Student: The target is the macrolide export ATP-binding/permease protein MacB from Lachnospiraceae.

Target sequence: MNIVEMQNVSKKYSNSRKVEVAALKNINLTIEKGKFVAIVGPSGSGKSTLLHLMGGLDASSEGSIIVDGMDIGKLPENELSEFHRKKIGFVFQKFHLIPMLNVRENIVLPIALGGEPVDHAYIDELIGFLGLKERENHLPGELSGGQQQRVGIGRALAAKADVLLADEPTGNLDQDASGEIMEYFRELNQRYGKTIVMITHDMELAKRADEIVQIVDGRIVEG

Starting minibinder: MKEKSLSKKLFEAFIDFSDYLQTGDEEALENFVEKAKELIKSGDPFYIKAAKFFAKLLEKYEKER

Co-folded model of the target and the binder:
């Protein structure tokens, strides 16, 4: 069963000189539910654009994007908002933790903004899984980069998202911390059945995924 | 002027907010404020509440600087 289907997707932007730039060119991509997929390619190839379209954070210029059976380009605003809060979890290269919020507060932020009750037993379990129990009341500035990224993973999972979209999740980490983060992703995929789509320029990290998708100059390439 | 979904606008406001708090980038602050105003003008109770939540955090941050 496919959880993501991108059909003839193109994306064009206007740059600061008002010149139209094609960031993605006729993308056809399917991702099977429960797979760990790595998207690789050089800087500027369209990887982040692809991930943002997949997560509904931007609209395609052409084509359709179907996630979990929903054509996300056709969702009314309230359903798109719910999709972003409950179906998709983002993990960022730059972490984007709120520095005046502690670990637990950062993790529950998506739930708090949604106005829904926090499942505290689940959040406690999540914090324990991420090895953050002793740091729960710490602020981001008191954490290593690897610890900050684990908080980011926790935030992405707070609403029990089925799909994790990770944009260069180890790009700001040293080799040991990168290895730890990759082990967390693999365990989430294997033990909890999460679908993971990870952007990376590092082929050694990409080899840890179930599938590798290569993108060059806005196009998916075979092989 | 391109219309963006309110959900995308909130996401971008969050990124701008985070960037400002981490780096002091005044352009990120200006972008956050602009997007927060648009979310409040939407009339949608959820987006108004979310924008005001971040605005309150910003006020708290500015008082402690």
């Amino acid at each position: 069963m496919n959880i993501v289907e991108m059909q003839n997707v193109s994306k064009k932007y206007s740059n600061s000189r008002k010149v139209e730039v094609a960031a993605l060119k006729n993308i056809n991509l399917t991702i099977e539910k429960g797979k760990f997929v790595a998207i690789v390619g050089p800087s500027g190839s369209g990887k982040s654009t692809l991930l943002h379209l997949m997560g509904g954070l931007d609209a395609s210029s052409e084509g359709s994007i179907i996630v979990d059976g929903m054509d996300i380009g056709k969702l009314p605003e309230n359903e798109l908002s719910e999709f972003h809060r409950k179906k998709i979890g983002f993990v960022f290269q730059k972490f984007h933790l709120i520095p005046m919020l502690n670990v637990r507060e950062n993790i529950v932020l998506p739930i708090a903004l949604g106005g829904e009750p926090v499942d505290h037993a689940y959040i406690d379990e999540l914090i324990g899984f991420l090895g953050l129990k002793e740091r729960e009341n710490h602020l981001p500035g008191e954490l290593s980069g690897g610890q900050q990224q684990r908080v980011g993973i926790g935030r992405a999972l707070a609403a029990k998202a089925d799909v994790l979209l990770a944009d260069e999740p180890t790009g700001n980490l040293d080799q040991d911390a990168s290895g730890e983060i990759m082990e967390y992703f693999r365990e989430l995929n294997q033990r909890y059945g999460k679908t993971i789509v990870m952007i990376t320029h590092d082929m050694e990290l990409a080899k840890r995924a179930d599938e590798i998708v290569q993108i060059v100059d806005g196009r998916i390439v075979e092989g | 002027m391109k219309e963006k979904s309110l959900s995308k606008k909130l996401f971008e406001a969050f990124i701008d907010f985070s960037d400002y708090l981490q780096t002091g980038d005044e352009e990120a602050l200006e972008n956050f404020v602009e997007k927060a105003k648009e979310l409040i003008k939407s009339g949608d109770p959820f987006y108004i509440k979310a924008a005001k939540f971040f605005a309150k955090l910003l006020e708290k941050y500015e008082k402690e600087r």

Tutor: All structures and binding effects here are computed, and only experiments could confirm them.

Student: What does Lys49His do in the binder's third helix?

Tutor: Its predicted effect is positive. Lysine makes no lasting contact, whereas histidine hydrogen-bonds to the backbone of target Leu113, perhaps because a shorter, stiffer side chain holds its donor in place. Binder Ala50 also settles against that leucine, while binder Phe14 and Gln22 gain contacts. This mutant becomes the parent.

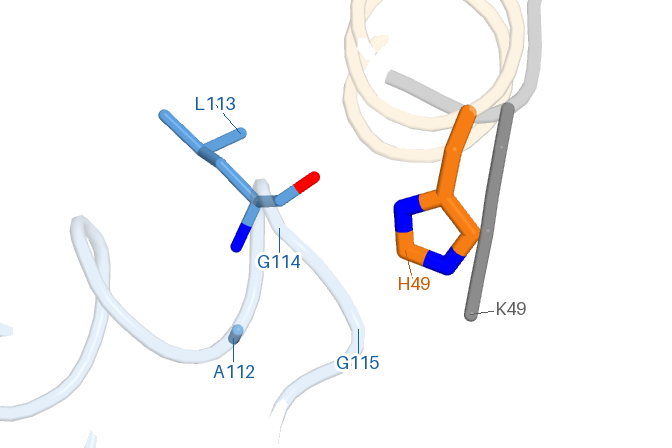
Lys49His beside target Ala112, Leu113, Gly114 and Gly115, with the old side chain gray, the new one orange and target residues blue. Each close-up shows one of several predicted models, with close polar atoms joined by dashes; the description keeps to bonds found in a majority of the models.

Student: And Lys8Arg with Ile15Met, in the first helix?

Tutor: The predicted effect is negative, so the parent stays. Arginine keeps lysine's salt bridge to target Asp58 and adds a hydrogen bond to the backbone of target Leu57. But where isoleucine touches target Phe92 and His96, methionine reaches only His96. Binder His49 and Ala50 also lose their hold on target Leu113. Looser packing may outweigh the added bond.

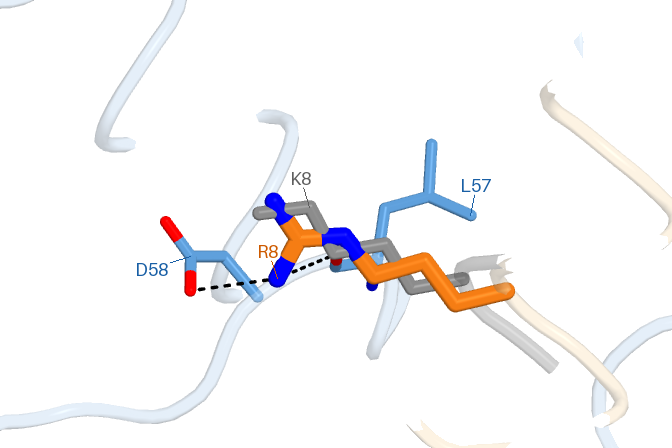
Lys8Arg with target Leu57 and Asp58.

Student: What about Phe14Tyr, in the first helix, with Leu57Ala in the third?

Tutor: Here the predicted effect is strongly negative. Tyrosine gains hydrogen bonds to target Arg155 and the His96 backbone, but loses phenylalanine's contact with target Phe92. Alanine gives up leucine's packing on target Leu101 and only grazes Met100. Lost hydrophobic contact could explain the drop, as could the cost of burying a hydroxyl.

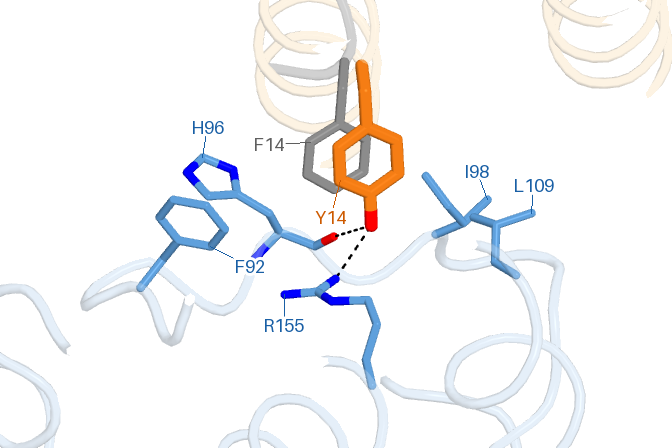
Phe14Tyr among target Phe92, His96, Ile98, Leu109 and Arg155.

Student: How do Leu6Tyr, Ile15His, Ser18Ile and Ala50Trp fare together?

Tutor: The predicted effect is strongly negative, with no reliable bound structure to inspect. In the parent, binder Leu6 rests on target Glu77, Ile15 on target Phe92 and His96, and Ser18 hydrogen-bonds to that histidine. Isoleucine cannot make serine's bond, and tryptophan may not fit where alanine meets target Leu113, but the cause is unresolved.

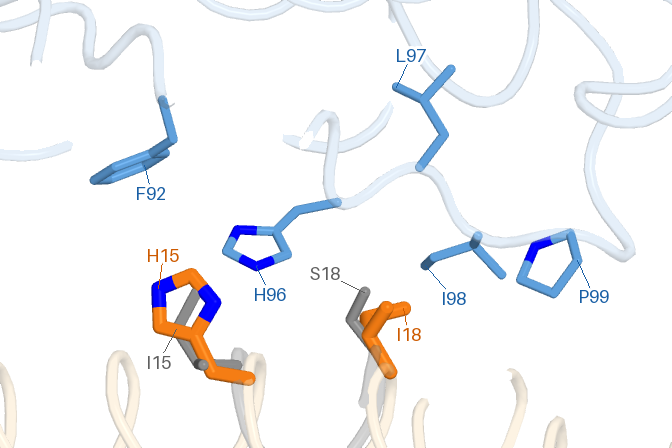
Ser18Ile and Ile15His near target Phe92, His96, Leu97, Ile98 and Pro99.

Student: And Phe11Met, Phe17Tyr, Ala50Pro and Phe54Tyr?

Tutor: Again the predicted effect is strongly negative, and the binder's placement is uncertain. The parent's Phe11 lies against target Leu57 and Phe92, its Phe17 against target Ile98, and its Ala50 and Phe54 against target Leu113. These hydrophobic partners may tolerate hydroxyls poorly, and proline could disrupt the third helix.

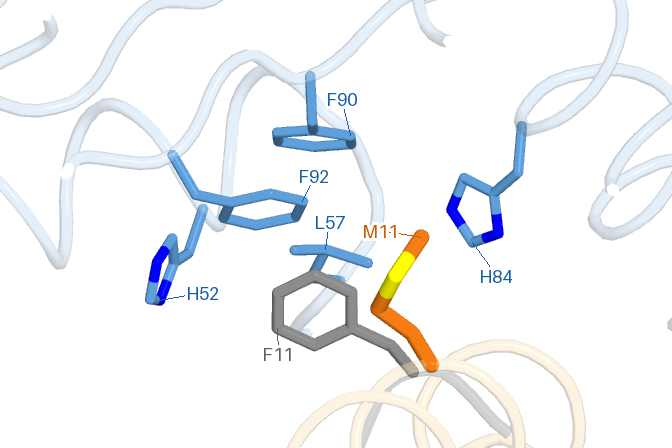
Phe11Met near target His52, Leu57, His84, Phe90 and Phe92.

Student: What happens with Phe46Tyr and Phe53Val, both in the third helix?

Tutor: The pair has a positive predicted effect and is carried forward. Tyrosine keeps the ring's contacts with target Arg85 and Gly114 but leaves Ser81. Valine retains only target Leu113, where phenylalanine also reached Leu109 and Ala112. Binder His49 now packs against Leu113 and shifts its hydrogen bond to the Ala112 backbone. Less bulk may let the helix seat better, though neither mutation can be credited alone.

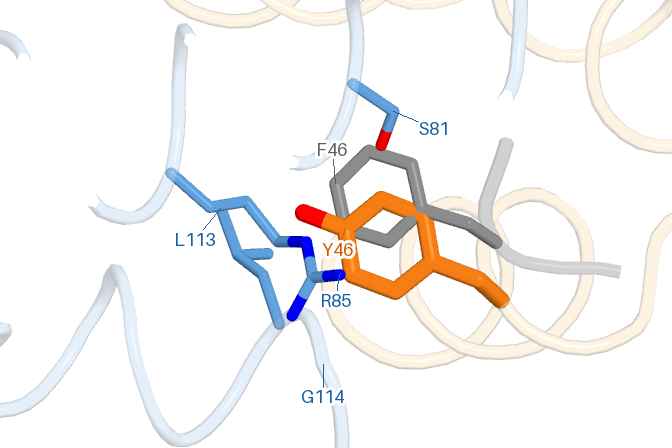
Phe46Tyr with target Ser81, Arg85, Leu113 and Gly114.

Student: What of Ser5Glu, in the loop before the first helix?

Tutor: It has a large negative predicted effect. Serine only brushes target Glu77 and Leu80, and glutamate only Glu77, but the neighbors rearrange. Binder Glu3 and Lys4 gain contacts, while Leu6 loses its backbone hydrogen bond to target Glu77 and Ser7 lets go of target His84. Repulsion between the glutamates, or loss of a helix-capping serine, might unsettle this end.

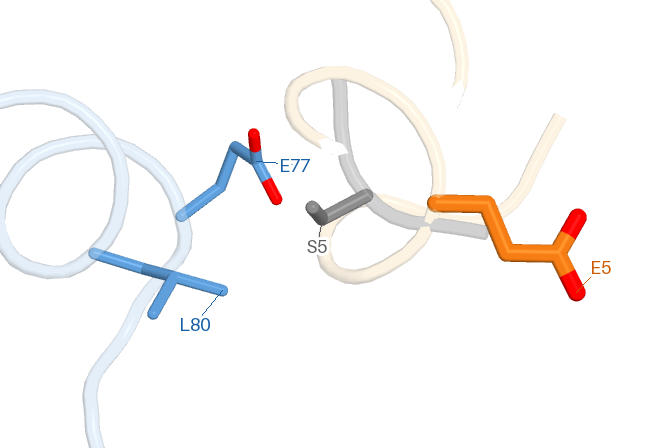
Ser5Glu near target Glu77 and Leu80.

Student: Suppose the third helix takes His49Phe and Ala50Val?

Tutor: Then the predicted effect is strongly negative. The parent's histidine hydrogen-bonds to the backbone of target Ala112 and Gly115; phenylalanine cannot, and makes only glancing contact. Valine still touches target Leu113, but alanine's backbone hydrogen bond to it disappears. This stretch of target seems to favor a polar partner and a close approach.

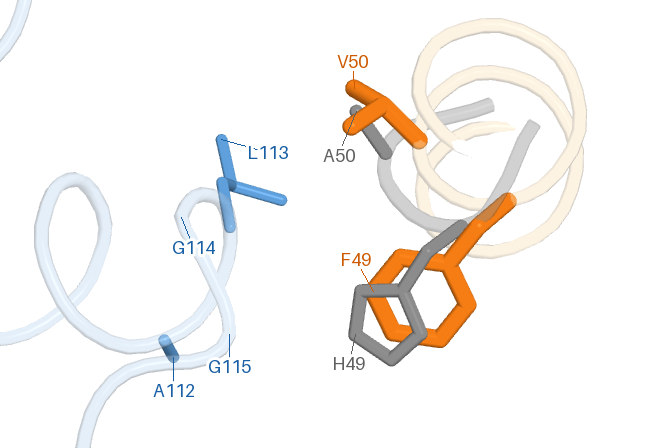
His49Phe and Ala50Val beside target Ala112, Leu113, Gly114 and Gly115.

Student: How about Leu6His, Ala50Gly, Val53Gln and Tyr61Lys?

Tutor: Their combined predicted effect is strongly negative. Histidine keeps the backbone bond to target Glu77 but loses leucine's packing there. Glycine and glutamine scarcely reach target Leu113, which alanine and valine both cover, while lysine still touches target Met100 as tyrosine does. Uncovering Leu113 is a plausible cost, and glycine tends to weaken helices.

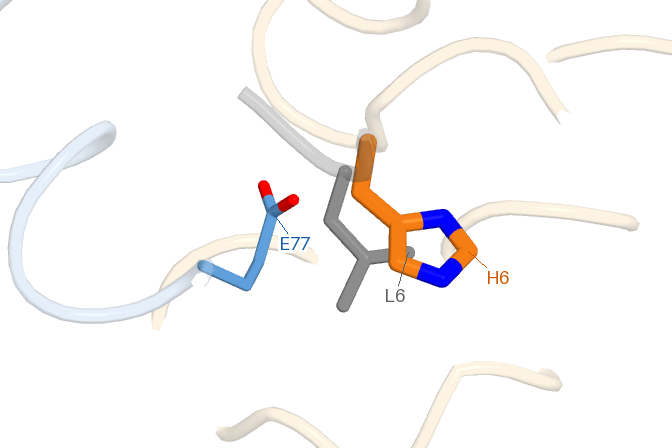
Leu6His beside target Glu77.

Student: And Ile15Leu, in the first helix?

Tutor: The predicted effect is neutral, and the parent keeps isoleucine. Both side chains lie against target Phe92 and His96, so either branched shape appears to fit.

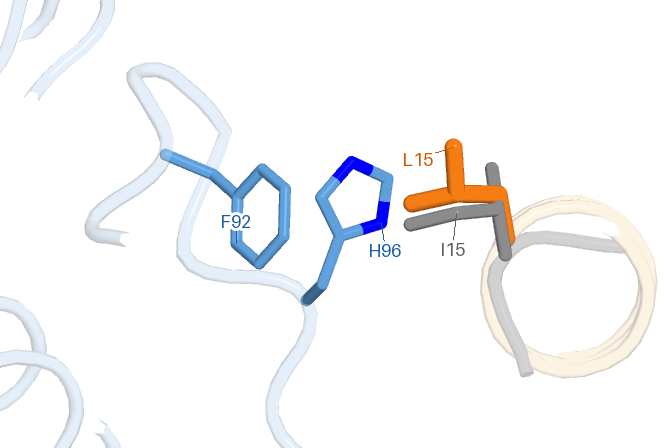
Ile15Leu with target Phe92 and His96.

Student: What does Lys8Arg do by itself?

Tutor: Its predicted effect is negligible, so lysine stays. In this parent, lysine touches target Leu57 and Asp58. Arginine adds a salt bridge to Asp58 and a bond to the Leu57 backbone, yet these bring no evident gain. That points toward Ile15Met as the liability in the earlier pair, although the parent has since changed.

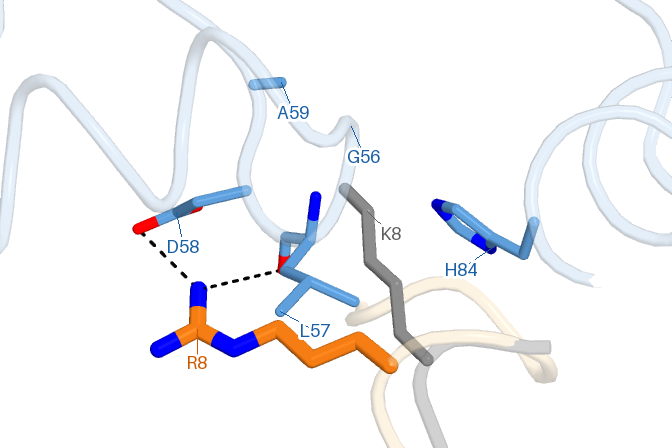
Lys8Arg near target Gly56, Leu57, Asp58, Ala59 and His84.

Student: What about Tyr46Lys with Leu57Phe, in the third helix?

Tutor: The predicted effect is negative, and by a wide margin. Lysine largely loses tyrosine's packing against target Arg85 and Gly114, and brings a positive charge near that arginine. Phenylalanine keeps leucine's contact with target Leu101 and adds Leu109. Losing the ring at binder position 46 looks the likelier cause, but extra bulk at 57 could contribute.

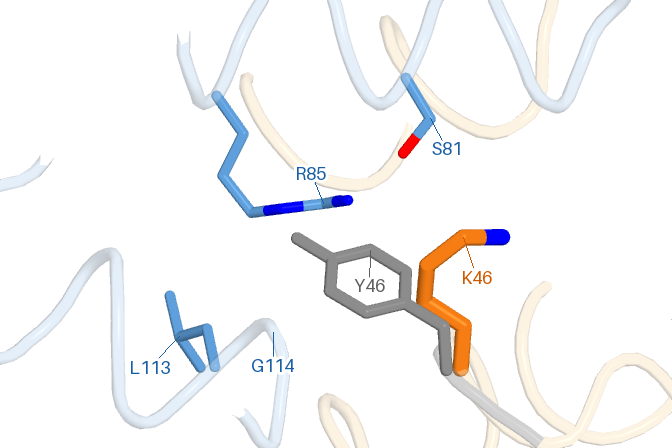
Tyr46Lys near target Ser81, Arg85, Leu113 and Gly114.

Student: And Leu6Ala, Ile15Val, Ala50Leu and Leu57Val?

Tutor: This mutant's predicted effect is strongly negative, and no dependable complex emerges. Three mutations shorten side chains that rest on target Glu77, Phe92, His96 and Leu101. The other adds bulk where binder Ala50 closely approaches target Leu113. Either gaps or crowding could be responsible.

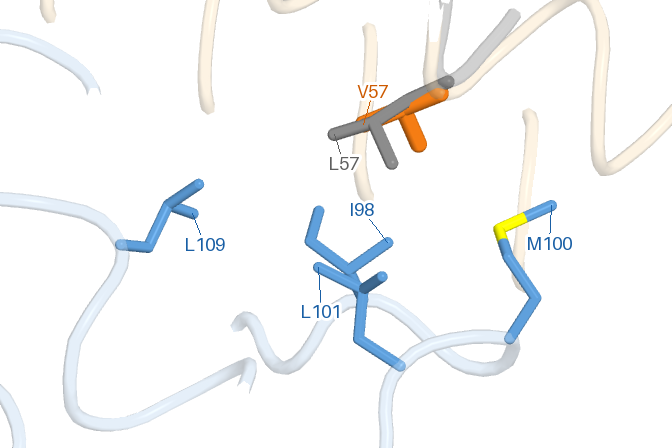
Leu57Val near target Ile98, Met100, Leu101 and Leu109.

Student: How do Lys2Glu, Ser7Val, Gln22Asn and Thr23Glu turn out?

Tutor: Their predicted effect is positive, making this the new parent. In the first helix, Val7 trades serine's hydrogen bond to target His84 for broader packing across Leu80, Ser81 and His84, keeping its backbone bond to Glu77. Asn22 preserves glutamine's bond to the backbone of target Leu97 and adds contact with Pro99. Glu23 forms a salt bridge to target Lys94, where threonine had no regular partner. Glu2, in the opening loop, loses lysine's faint contacts. Added packing and charge pairing may both help, but their shares are unknown.

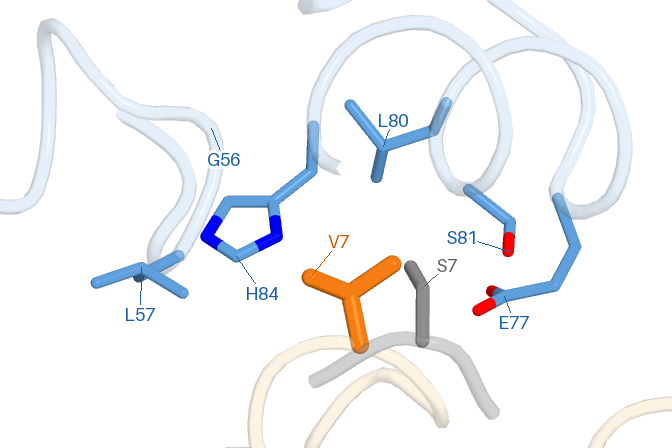
Ser7Val among target Gly56, Leu57, Glu77, Leu80, Ser81 and His84.

Student: And Leu57Met, in the binder's third helix?

Tutor: The predicted effect is essentially nil, so leucine remains. Methionine keeps target Leu101 and exchanges Met100 for Leu109, apparently an even trade between similar hydrophobic side chains.

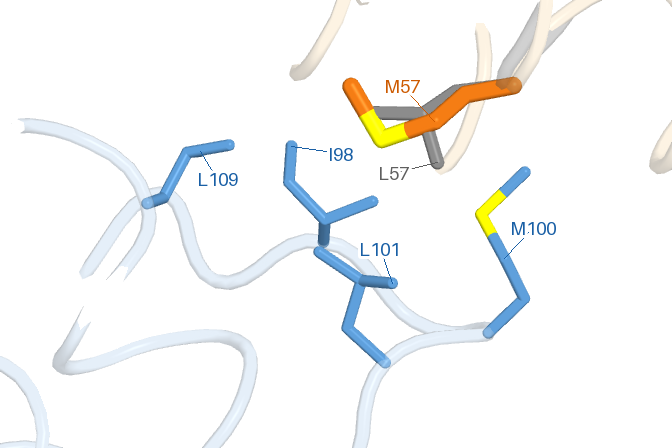
Leu57Met with target Ile98, Met100, Leu101 and Leu109.

Student: Which design comes out best overall?

Tutor: The one combining Lys2Glu, Ser7Val, Gln22Asn, Thr23Glu, Phe46Tyr, Lys49His and Phe53Val. Its predicted binding is far better than the starting design's, and its interface is modelled with confidence.

Final sequence: MEEKSLVKKLFEAFIDFSDYLNEGDEEALENFVEKAKELIKSGDPYYIHAAKVFAKLLEKYEKER

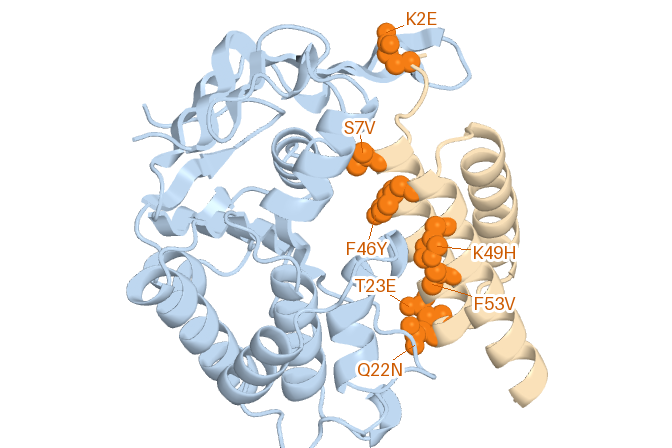
The final complex, with the target pale blue, the binder pale orange and side chains that differ from the start as orange spheres.

Student: So what does this target want from a binder?

Tutor: The predictions favor two helices with hydrophobic faces and well-placed polar groups. On the first, binder Val7 covers target Leu80 and His84, while Phe11, Phe14 and isoleucine or leucine at 15 gather around target Phe92. Binder Phe17 and Leu21 cover target Ile98, and Ser18 and Asn22 supply hydrogen bonds. Lysine or arginine at 8 meets target Asp58, and binder Asp19 and Glu23 meet target Lys94.

On the third helix, the predictions favor an aromatic ring at 46 against target Arg85, histidine at 49 to bond with the target backbone, and Ala50, Val53 and Phe54 around target Leu113. Leucine or methionine at 57 suits target Leu101.

They disfavor glutamate at binder position 5. Replacing Ala50, shrinking binder Leu57 and putting lysine at 46 also look risky, though those changes appear only alongside others. Extra hydrogen bonds alone do not guarantee better predicted binding.